The target is the biosynthetic L-threonine dehydratase IlvA from the Terrabacteria group, possibly a single domain of it. The site combines a short helix, a strand and nearby loops, with hydrophobic side chains lying among charged ones. The binder is a 121-residue nanobody.

Target sequence: MLDLGGNNDVSRYGEILERSLVHLGLKHYFLVDFPQEPGALRRFLDQVLGPNDDITLFEYVKRNNRETGEALVGIELGSAAELDGLLARMRATDLHIEVLEPGSPAYRYLL

Starting nanobody: EVQLLESGGGEVQPGGSLRLSCAASGFTVSSYHMSWYRQAPGKQREWVSTIYKIGAIEWAESVKGRFTISRDNAKNTLYLQMSSLRAEDTAVYYCAAEKKHDGDYDAADYWGQGTLVTVKP

Folding the sequences together gives this model.
């Protein structure tokens, strides 16, 4: 007799949690044009993260087999109320930053 | 109890290589941002390299192309492979762990006690 019991697919569980955090305003995604220099990510995070926020995703975006300096950045907030502060600190950088709204074409294409 | 225990330091000639290890206990290295710092006599502690929990890696300009950070999750150990060593690399090297990045280089949650690297003139 084959026992196929209940499934605790870690990948599936992670996707459910991810959608819940995005829905609750606790996870946000950005496209950031980074300078091609050492420490660029560290300086960015130093400038934008609050004490209860953290990076949850970082991947360079390729276009036509070419690195663009553009990176997909995921940030988890300690509370949804921190978003306005995060965005204000991002606007204070000299970097070009695009917010990826859930449901947008860019969000669906990249995430 | 969280512990970070560095090893692998020693004396080396200019141009030489060393591999530092940082054995972690009390937490999983892949769940933390893991960093190496160094402090030369009479100088401020200096960031060397970070491997973020998500796998991204960064280096300070002064070590780019010469030092490689890595982690072995099965051994719960952080490494720093150092090559092309110079006299200016002489320092005590510290392993550091940070659950969340808070923007302060010296505010890591946990620090090791350090391992001395001496590059002879």
């Amino acid at each position: 007799m084959l026992d196929l019991g209940g499934n605790n697919d870690v990948s599936r569980y992670g996707e459910i949690l991810e959608r819940s955090l995005v829905h609750l305003g606790l996870k946000h995604y950005f496209l950031v044009d980074f300078p091609q220099e050492p420490g660029a990510l560290r300086r960015f995070l130093d400038q934008v993260l609050g004490p209860n926020d953290d990076i949850t995703l970082f991947e360079y975006v390729k276009r036509n087999n070419r690195e663009t300096g553009e990176a997909l950045v995921g940030i988890e907030l300690g509370s949804a109320a921190e978003l306005d502060g995060l965005l204000a600190r991002m606007r204070a950088t000299d970097l070009h930053i695009e917010v990826l709204e859930p449901g947008s074409p860019a969000y669906r294409y990249l995430l | 109890e969280v512990q970070l225990l560095e090893s692998g330091g020693g004396e080396v000639q200019p141009g030489g290589s060393l591999r530092l290890s940082c054995a972690a206990s009390g937490f999983t290295v892949s769940s933390y941002h893991m960093s190496w710092y160094r402090q030369a006599p009479g100088k401020q502690r200096e960031w060397v390299s970070t491997i973020y929990k998500i796998g991204a890696i960064e280096w300070a300009e002064s070590v780019k192309g010469r030092f490689t950070i890595s982690r072995d999750n099965a051994k719960n150990t952080l490494y720093l492979q150092m090559s092309s060593l110079r006299a200016e690399d002489t320092a005590v090297y510290y392993c550091a762990a940070e659950k969340k990045h808070d923007g302060d280089y010296d505010a890591a949650d946990y620090w090791g006690q350090g391992t001395l690297v001496t590059v002879k003139p």

Numbering is sequential along each chain and follows no antibody scheme. All structures and effects reported here are computed rather than measured. Each variant is made from and compared with the baseline, the best design up to that point.

W59Y/H101P/G103T alters CDR2 and CDR3. Binder H101 lies against target L45 and hydrogen-bonds to target D46 and, through its backbone, D54. W59 grazes target P38 and G39, and G103 grazes target D46. With these mutations, binding is expected to fall sharply. No reliable complex emerges. Proline lacks a backbone NH and could break the bond to D54, although its effect is not isolated.

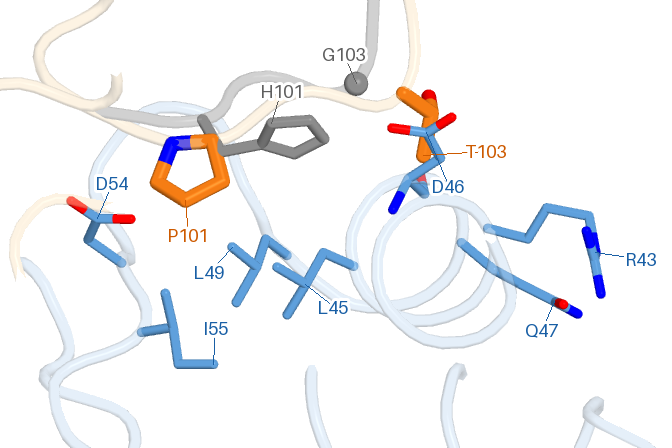
H101P and G103T on the baseline pose near target L45, D46 and D54, with old side chains gray, new ones orange and target residues blue. Here and below, any dashes link polar atoms that lie close in one sampled model; only those that persist from model to model count as bonds in the text.

H33Y/E58Y/H101V replaces H101 along with two other polar contacts. H33 in CDR1 hydrogen-bonds to target D54, and E58 in CDR2 to the target backbone from G39 to R42. The combination is predicted to be very detrimental to binding. The binder cannot be placed with confidence, and any of the three mutations could be responsible.

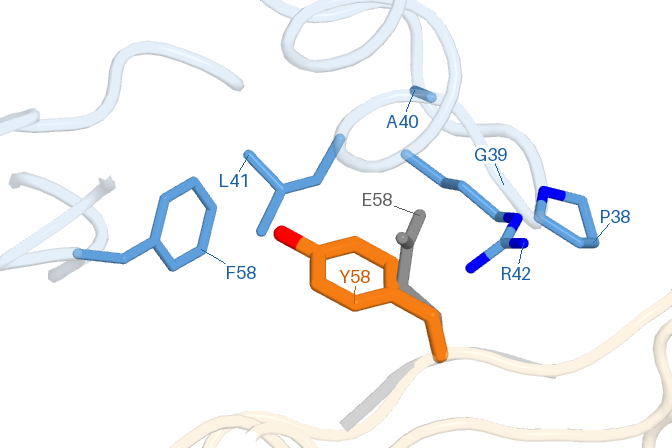
E58Y overlaid on the baseline pose beside target P38 to R42 and F58.

E58Y alone changes that glutamate, which also rests against target G39, L41 and R42. It probably leaves the nanobody binding far less tightly. The new contacts are uncertain. A carboxylate suits the exposed NH groups at the start of a helix, and a bulky, neutral tyrosine presumably cannot cap them in the same way.

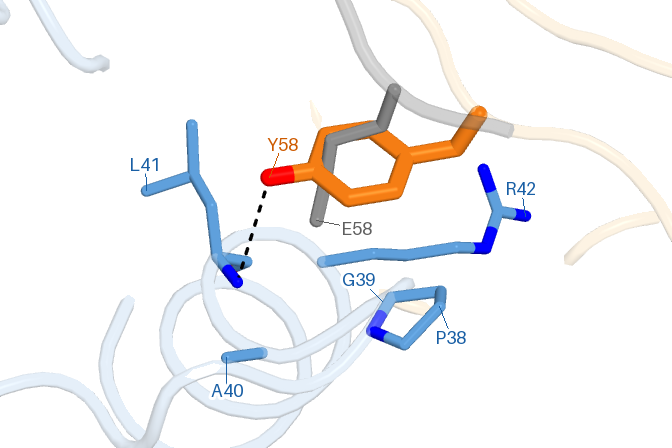
E58Y beside target P38, G39, A40, L41 and R42.

D102S changes a CDR3 aspartate that has no persistent contact with the target. The predicted outcome is improved binding, and the variant becomes the baseline. S102 only brushes target D46, so the gain may come from removing a negative charge near an acidic patch.

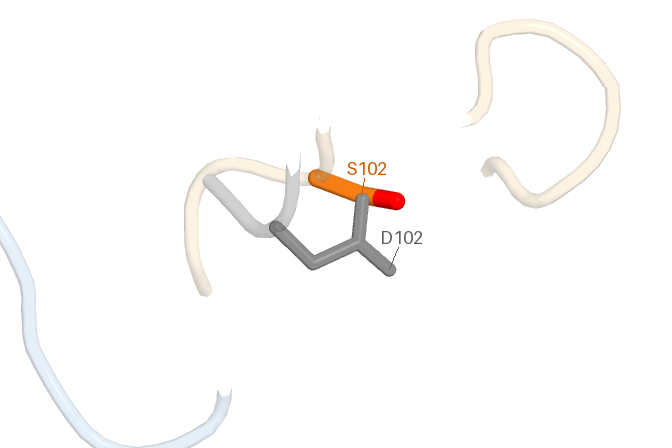
D102S, with no target residue close enough to be drawn.

Y105H replaces a CDR3 tyrosine that lightly touches target R42. This greatly lowers predicted affinity. No dependable pose results, and so slight an original contact does not explain the size of the loss.

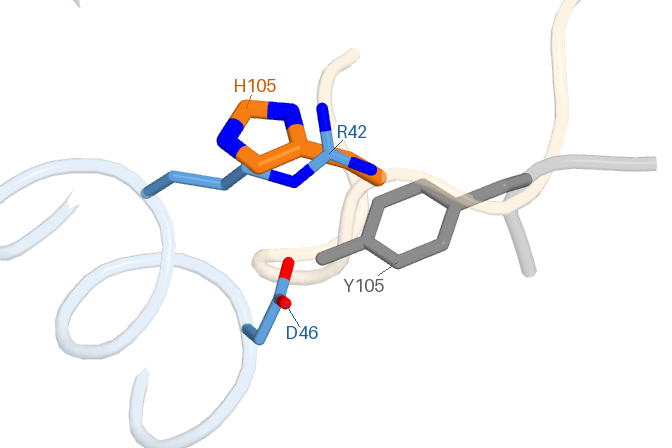
Y105H on the baseline pose near target R42 and D46.

Y52R/H101W/S102D restores the aspartate at 102 and changes two packing residues. Y52 in CDR2 lies on target L41 and L45, while H101 now reaches target L49 as well as L45. Binding is expected to drop far below the baseline. The binding geometry is unresolved. Arginine may suit the leucines poorly and tryptophan may crowd the histidine's space, in addition to the loss of the favorable serine.

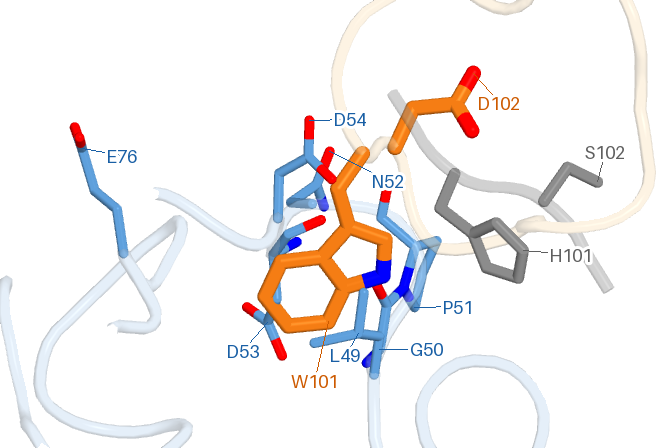
H101W and S102D on the baseline pose near target L49 to D54.

I54M/W59V/H101K changes H101 and two CDR2 residues: I54, which lies along the target strand from I55 to F58, and W59, which rests on target P38. The set is predicted to harm binding severely. It yields no trustworthy complex. Flexible methionine and lysine may fit less snugly than the residues they replace, but the individual effects cannot be separated.

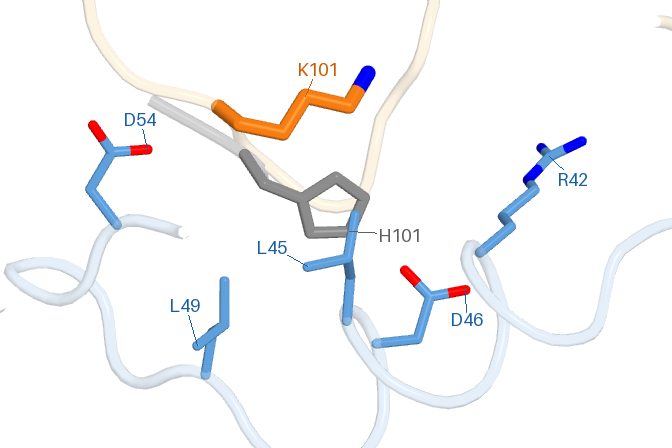
H101K among target R42, L45, D46, L49 and D54.

H33Y by itself replaces the histidine that sits against target D54 and hydrogen-bonds to it. The nanobody probably binds much less tightly as a result. Its placement is uncertain. Tyrosine can also donate a hydrogen bond, but its greater length may be hard to accommodate in this arrangement.

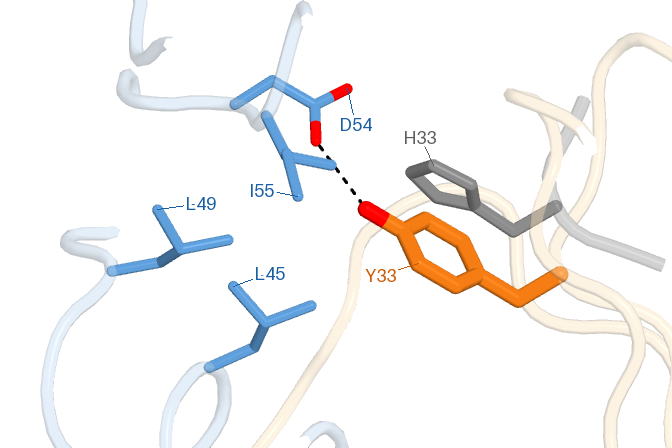
H33Y near target L45, L49, D54 and I55.

I54Q/K99R/Y105W alters the isoleucine that lies against the target strand and two marginal CDR3 contacts, K99 with target D54 and Y105 with target R42. The computed outcome is a large loss of binding, with no well-defined pose. Polar glutamine may cover the strand poorly, though the other mutations could contribute.

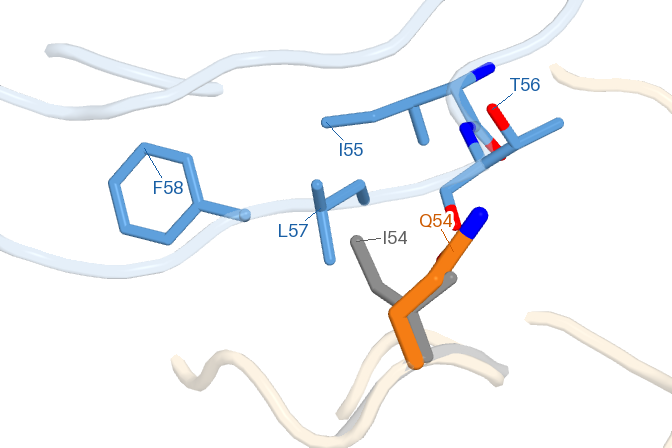
I54Q on the baseline pose against target I55, T56, L57 and F58.

K100P replaces a CDR3 lysine that contacts target N52 and D54 and hydrogen-bonds to the N52 backbone. The mutation sharply lowers modelled affinity. New contacts cannot be assigned. Proline removes a long, positive side chain from an acidic region and may also distort the loop.

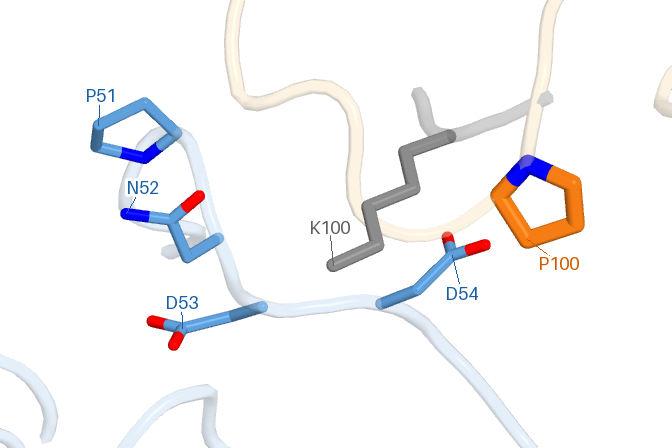
K100P overlaid on the baseline pose beside target P51 to D54.

Y52M exchanges the tyrosine covering target L41 and L45 for another hydrophobic residue. With this mutation, binding is expected to decrease steeply. The nanobody finds no clear position on the target. A broad, rigid ring may cover the two leucines better than a flexible chain does.

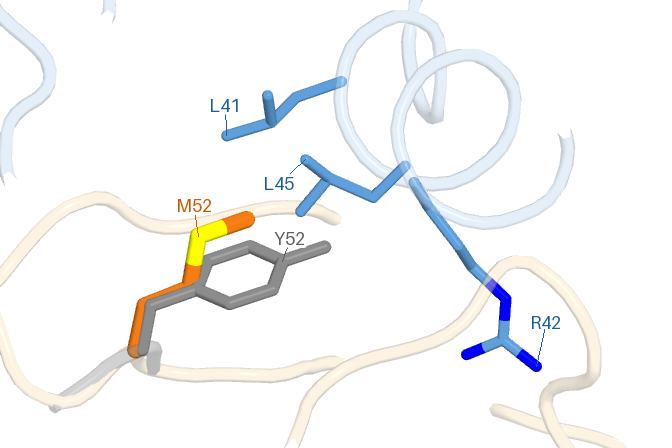
Y52M on the baseline pose near target L41, R42 and L45.

G103S adds a small side chain where CDR3 just reaches target D46. It is predicted to benefit binding, and it joins D102S in the baseline. S103 now packs against D46, which suggests that it fills a small gap with a polar group suited to an aspartate neighbor.

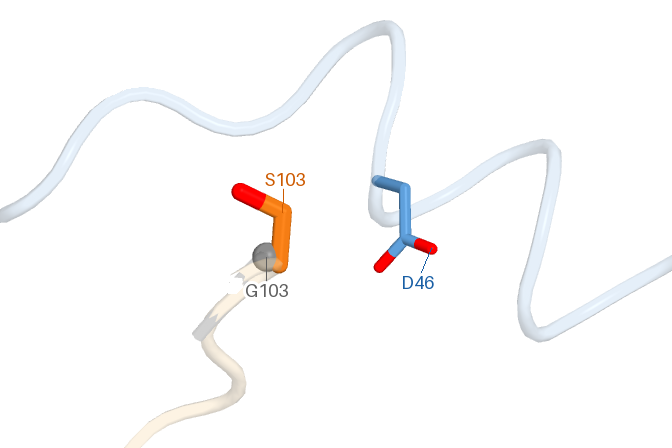
G103S beside target D46.

K100H puts histidine in place of the lysine that reaches target N52 and D54. In the prediction, it leaves the nanobody binding far less tightly. H100 only skims target D53 and D54, the hydrogen bond to N52 disappears, and binder H101 loses its backbone bond to D54. The shorter, mostly neutral side chain apparently cannot anchor this part of CDR3.

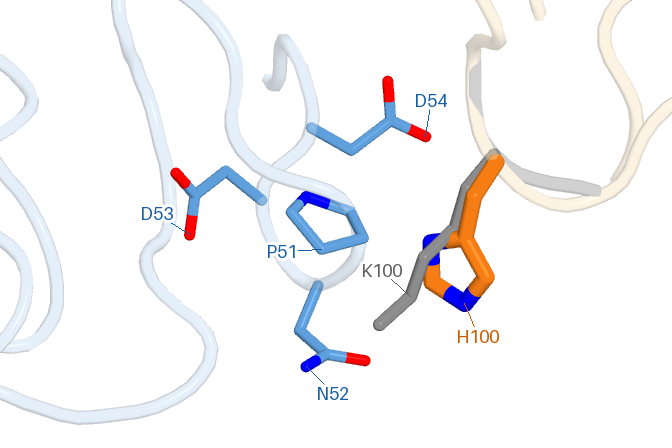
K100H near target P51, N52, D53 and D54.

H33Y/H101V/S102R replaces both histidines that bond to target D54, along with the serine at the edge of target D46. The computed outcome is a large loss of binding. Y33 still hydrogen-bonds to D54, but V101 rests on target R42 and L45 without the bonds to D46 and D54. Target R42 gains hydrogen bonds with binder T50, Y52 and the R102 backbone, plus a salt bridge with binder E98, while losing its packing against binder W47 and E58. Binder E61 also leaves target P38. The interface seems to shift, and the new bonds apparently do not compensate.

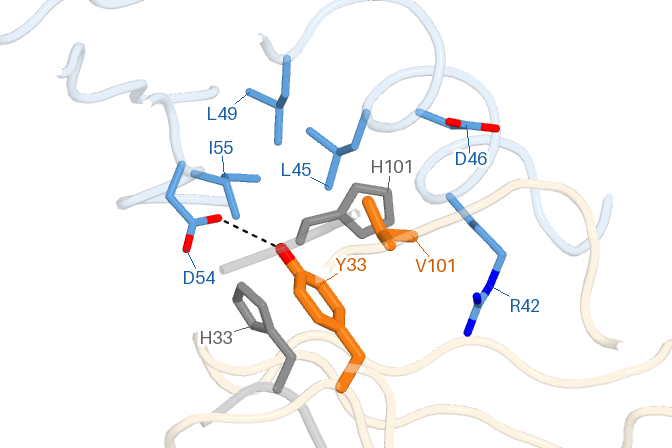
H101V and H33Y among target R42, L45, D46, L49 and D54.

E58Q swaps the carboxylate bonded to the target backbone at G39 to R42 for an amide of similar size. This greatly lowers predicted affinity, and no convincing complex forms. Since glutamine nearly preserves the shape, the result suggests that capping this helix depends on the charge and the paired acceptor oxygens of glutamate.

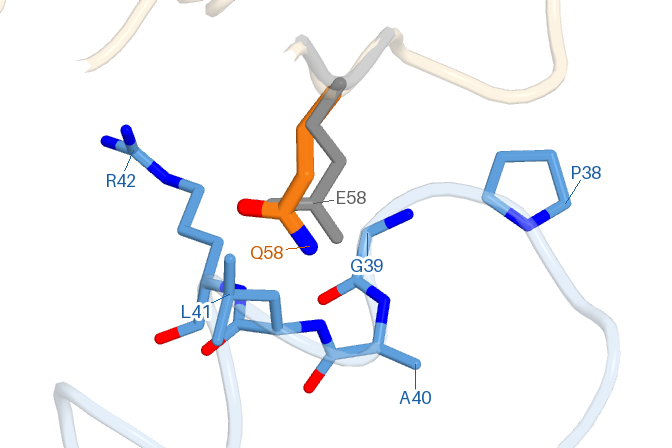
E58Q overlaid on the baseline pose beside target P38 to R42.

H33L places leucine where histidine hydrogen-bonds to target D54. Binding is expected to fall far below the baseline. The resulting contacts are undetermined. Leucine cannot form that bond, and the tyrosine variants suggest that the size of the donor matters too.

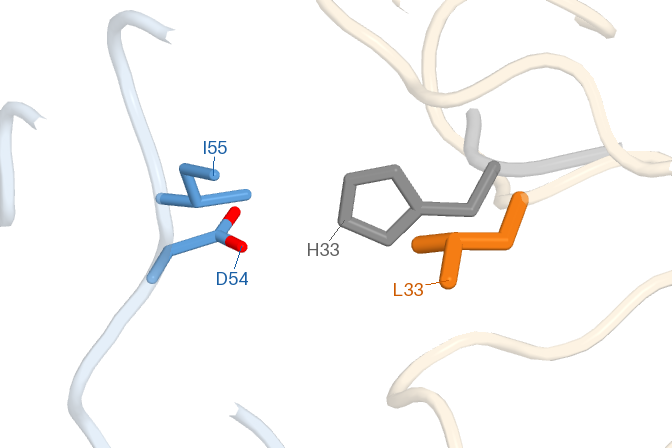
H33L near target D54 and I55.

A56V/Y105S/A107K changes a CDR2 alanine lying on target F58, the tyrosine that now rests on target R42, and a CDR3 alanine with no lasting target contact. The combination is predicted to benefit binding and becomes the baseline. V56 stays against F58, S105 only grazes R42, and K107 makes no stable contact. Valine may cover the phenylalanine more fully, but no mutation is isolated. An aromatic ring at 105 appears dispensable in this combination, which leaves the loss with Y105H unexplained.

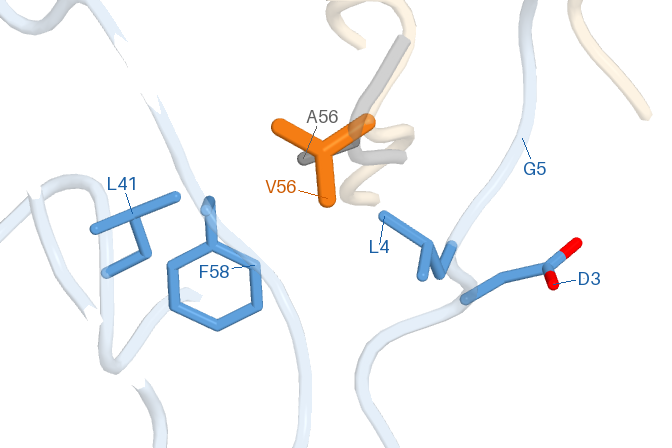
A56V near target L41 and F58.

The best design carries A56V/D102S/G103S/Y105S/A107K. It is predicted to bind far better than the starting nanobody, with moderate confidence in the modelled interface.

Final nanobody: EVQLLESGGGEVQPGGSLRLSCAASGFTVSSYHMSWYRQAPGKQREWVSTIYKIGVIEWAESVKGRFTISRDNAKNTLYLQMSSLRAEDTAVYYCAAEKKHSSDSDKADYWGQGTLVTVKP

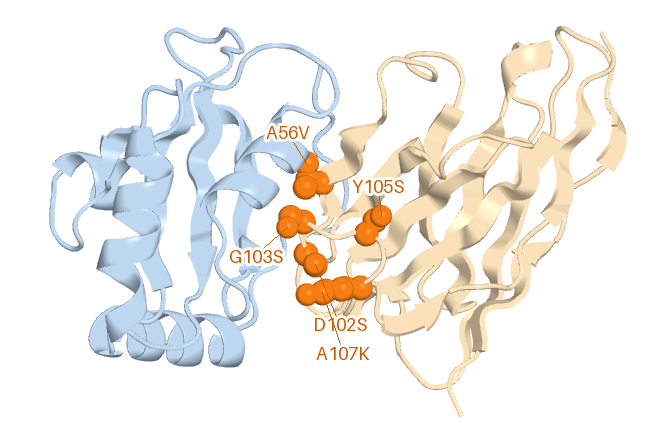
The final complex, with the target pale blue, the binder pale orange and the side chains that differ from the start as orange spheres.

The predictions favor a binder that caps the target helix at G39 to R42 with glutamate at 58 and covers target L41 and L45 with tyrosine at 52. Around target N52, D54 and D46, they favor hydrogen-bond donors of the proper reach: histidine at 33, lysine at 100 and histidine at 101, although the last is varied only in combinations. Branched hydrophobic residues at binder 54 and 56 appear to suit the target strand and F58, also on evidence from combinations. Binder K53 forms a salt bridge with target D54, binder Y37 and W47 meet target R42, and binder W59 and E61 rest on target P38, though none is tested alone. Beside target D46, small, neutral serines are preferred at binder 102 and 103. The predictions disfavor aspartate at 102, neutral replacements at 58, methionine at 52, tyrosine or leucine at 33, proline or histidine at 100, and histidine at 105.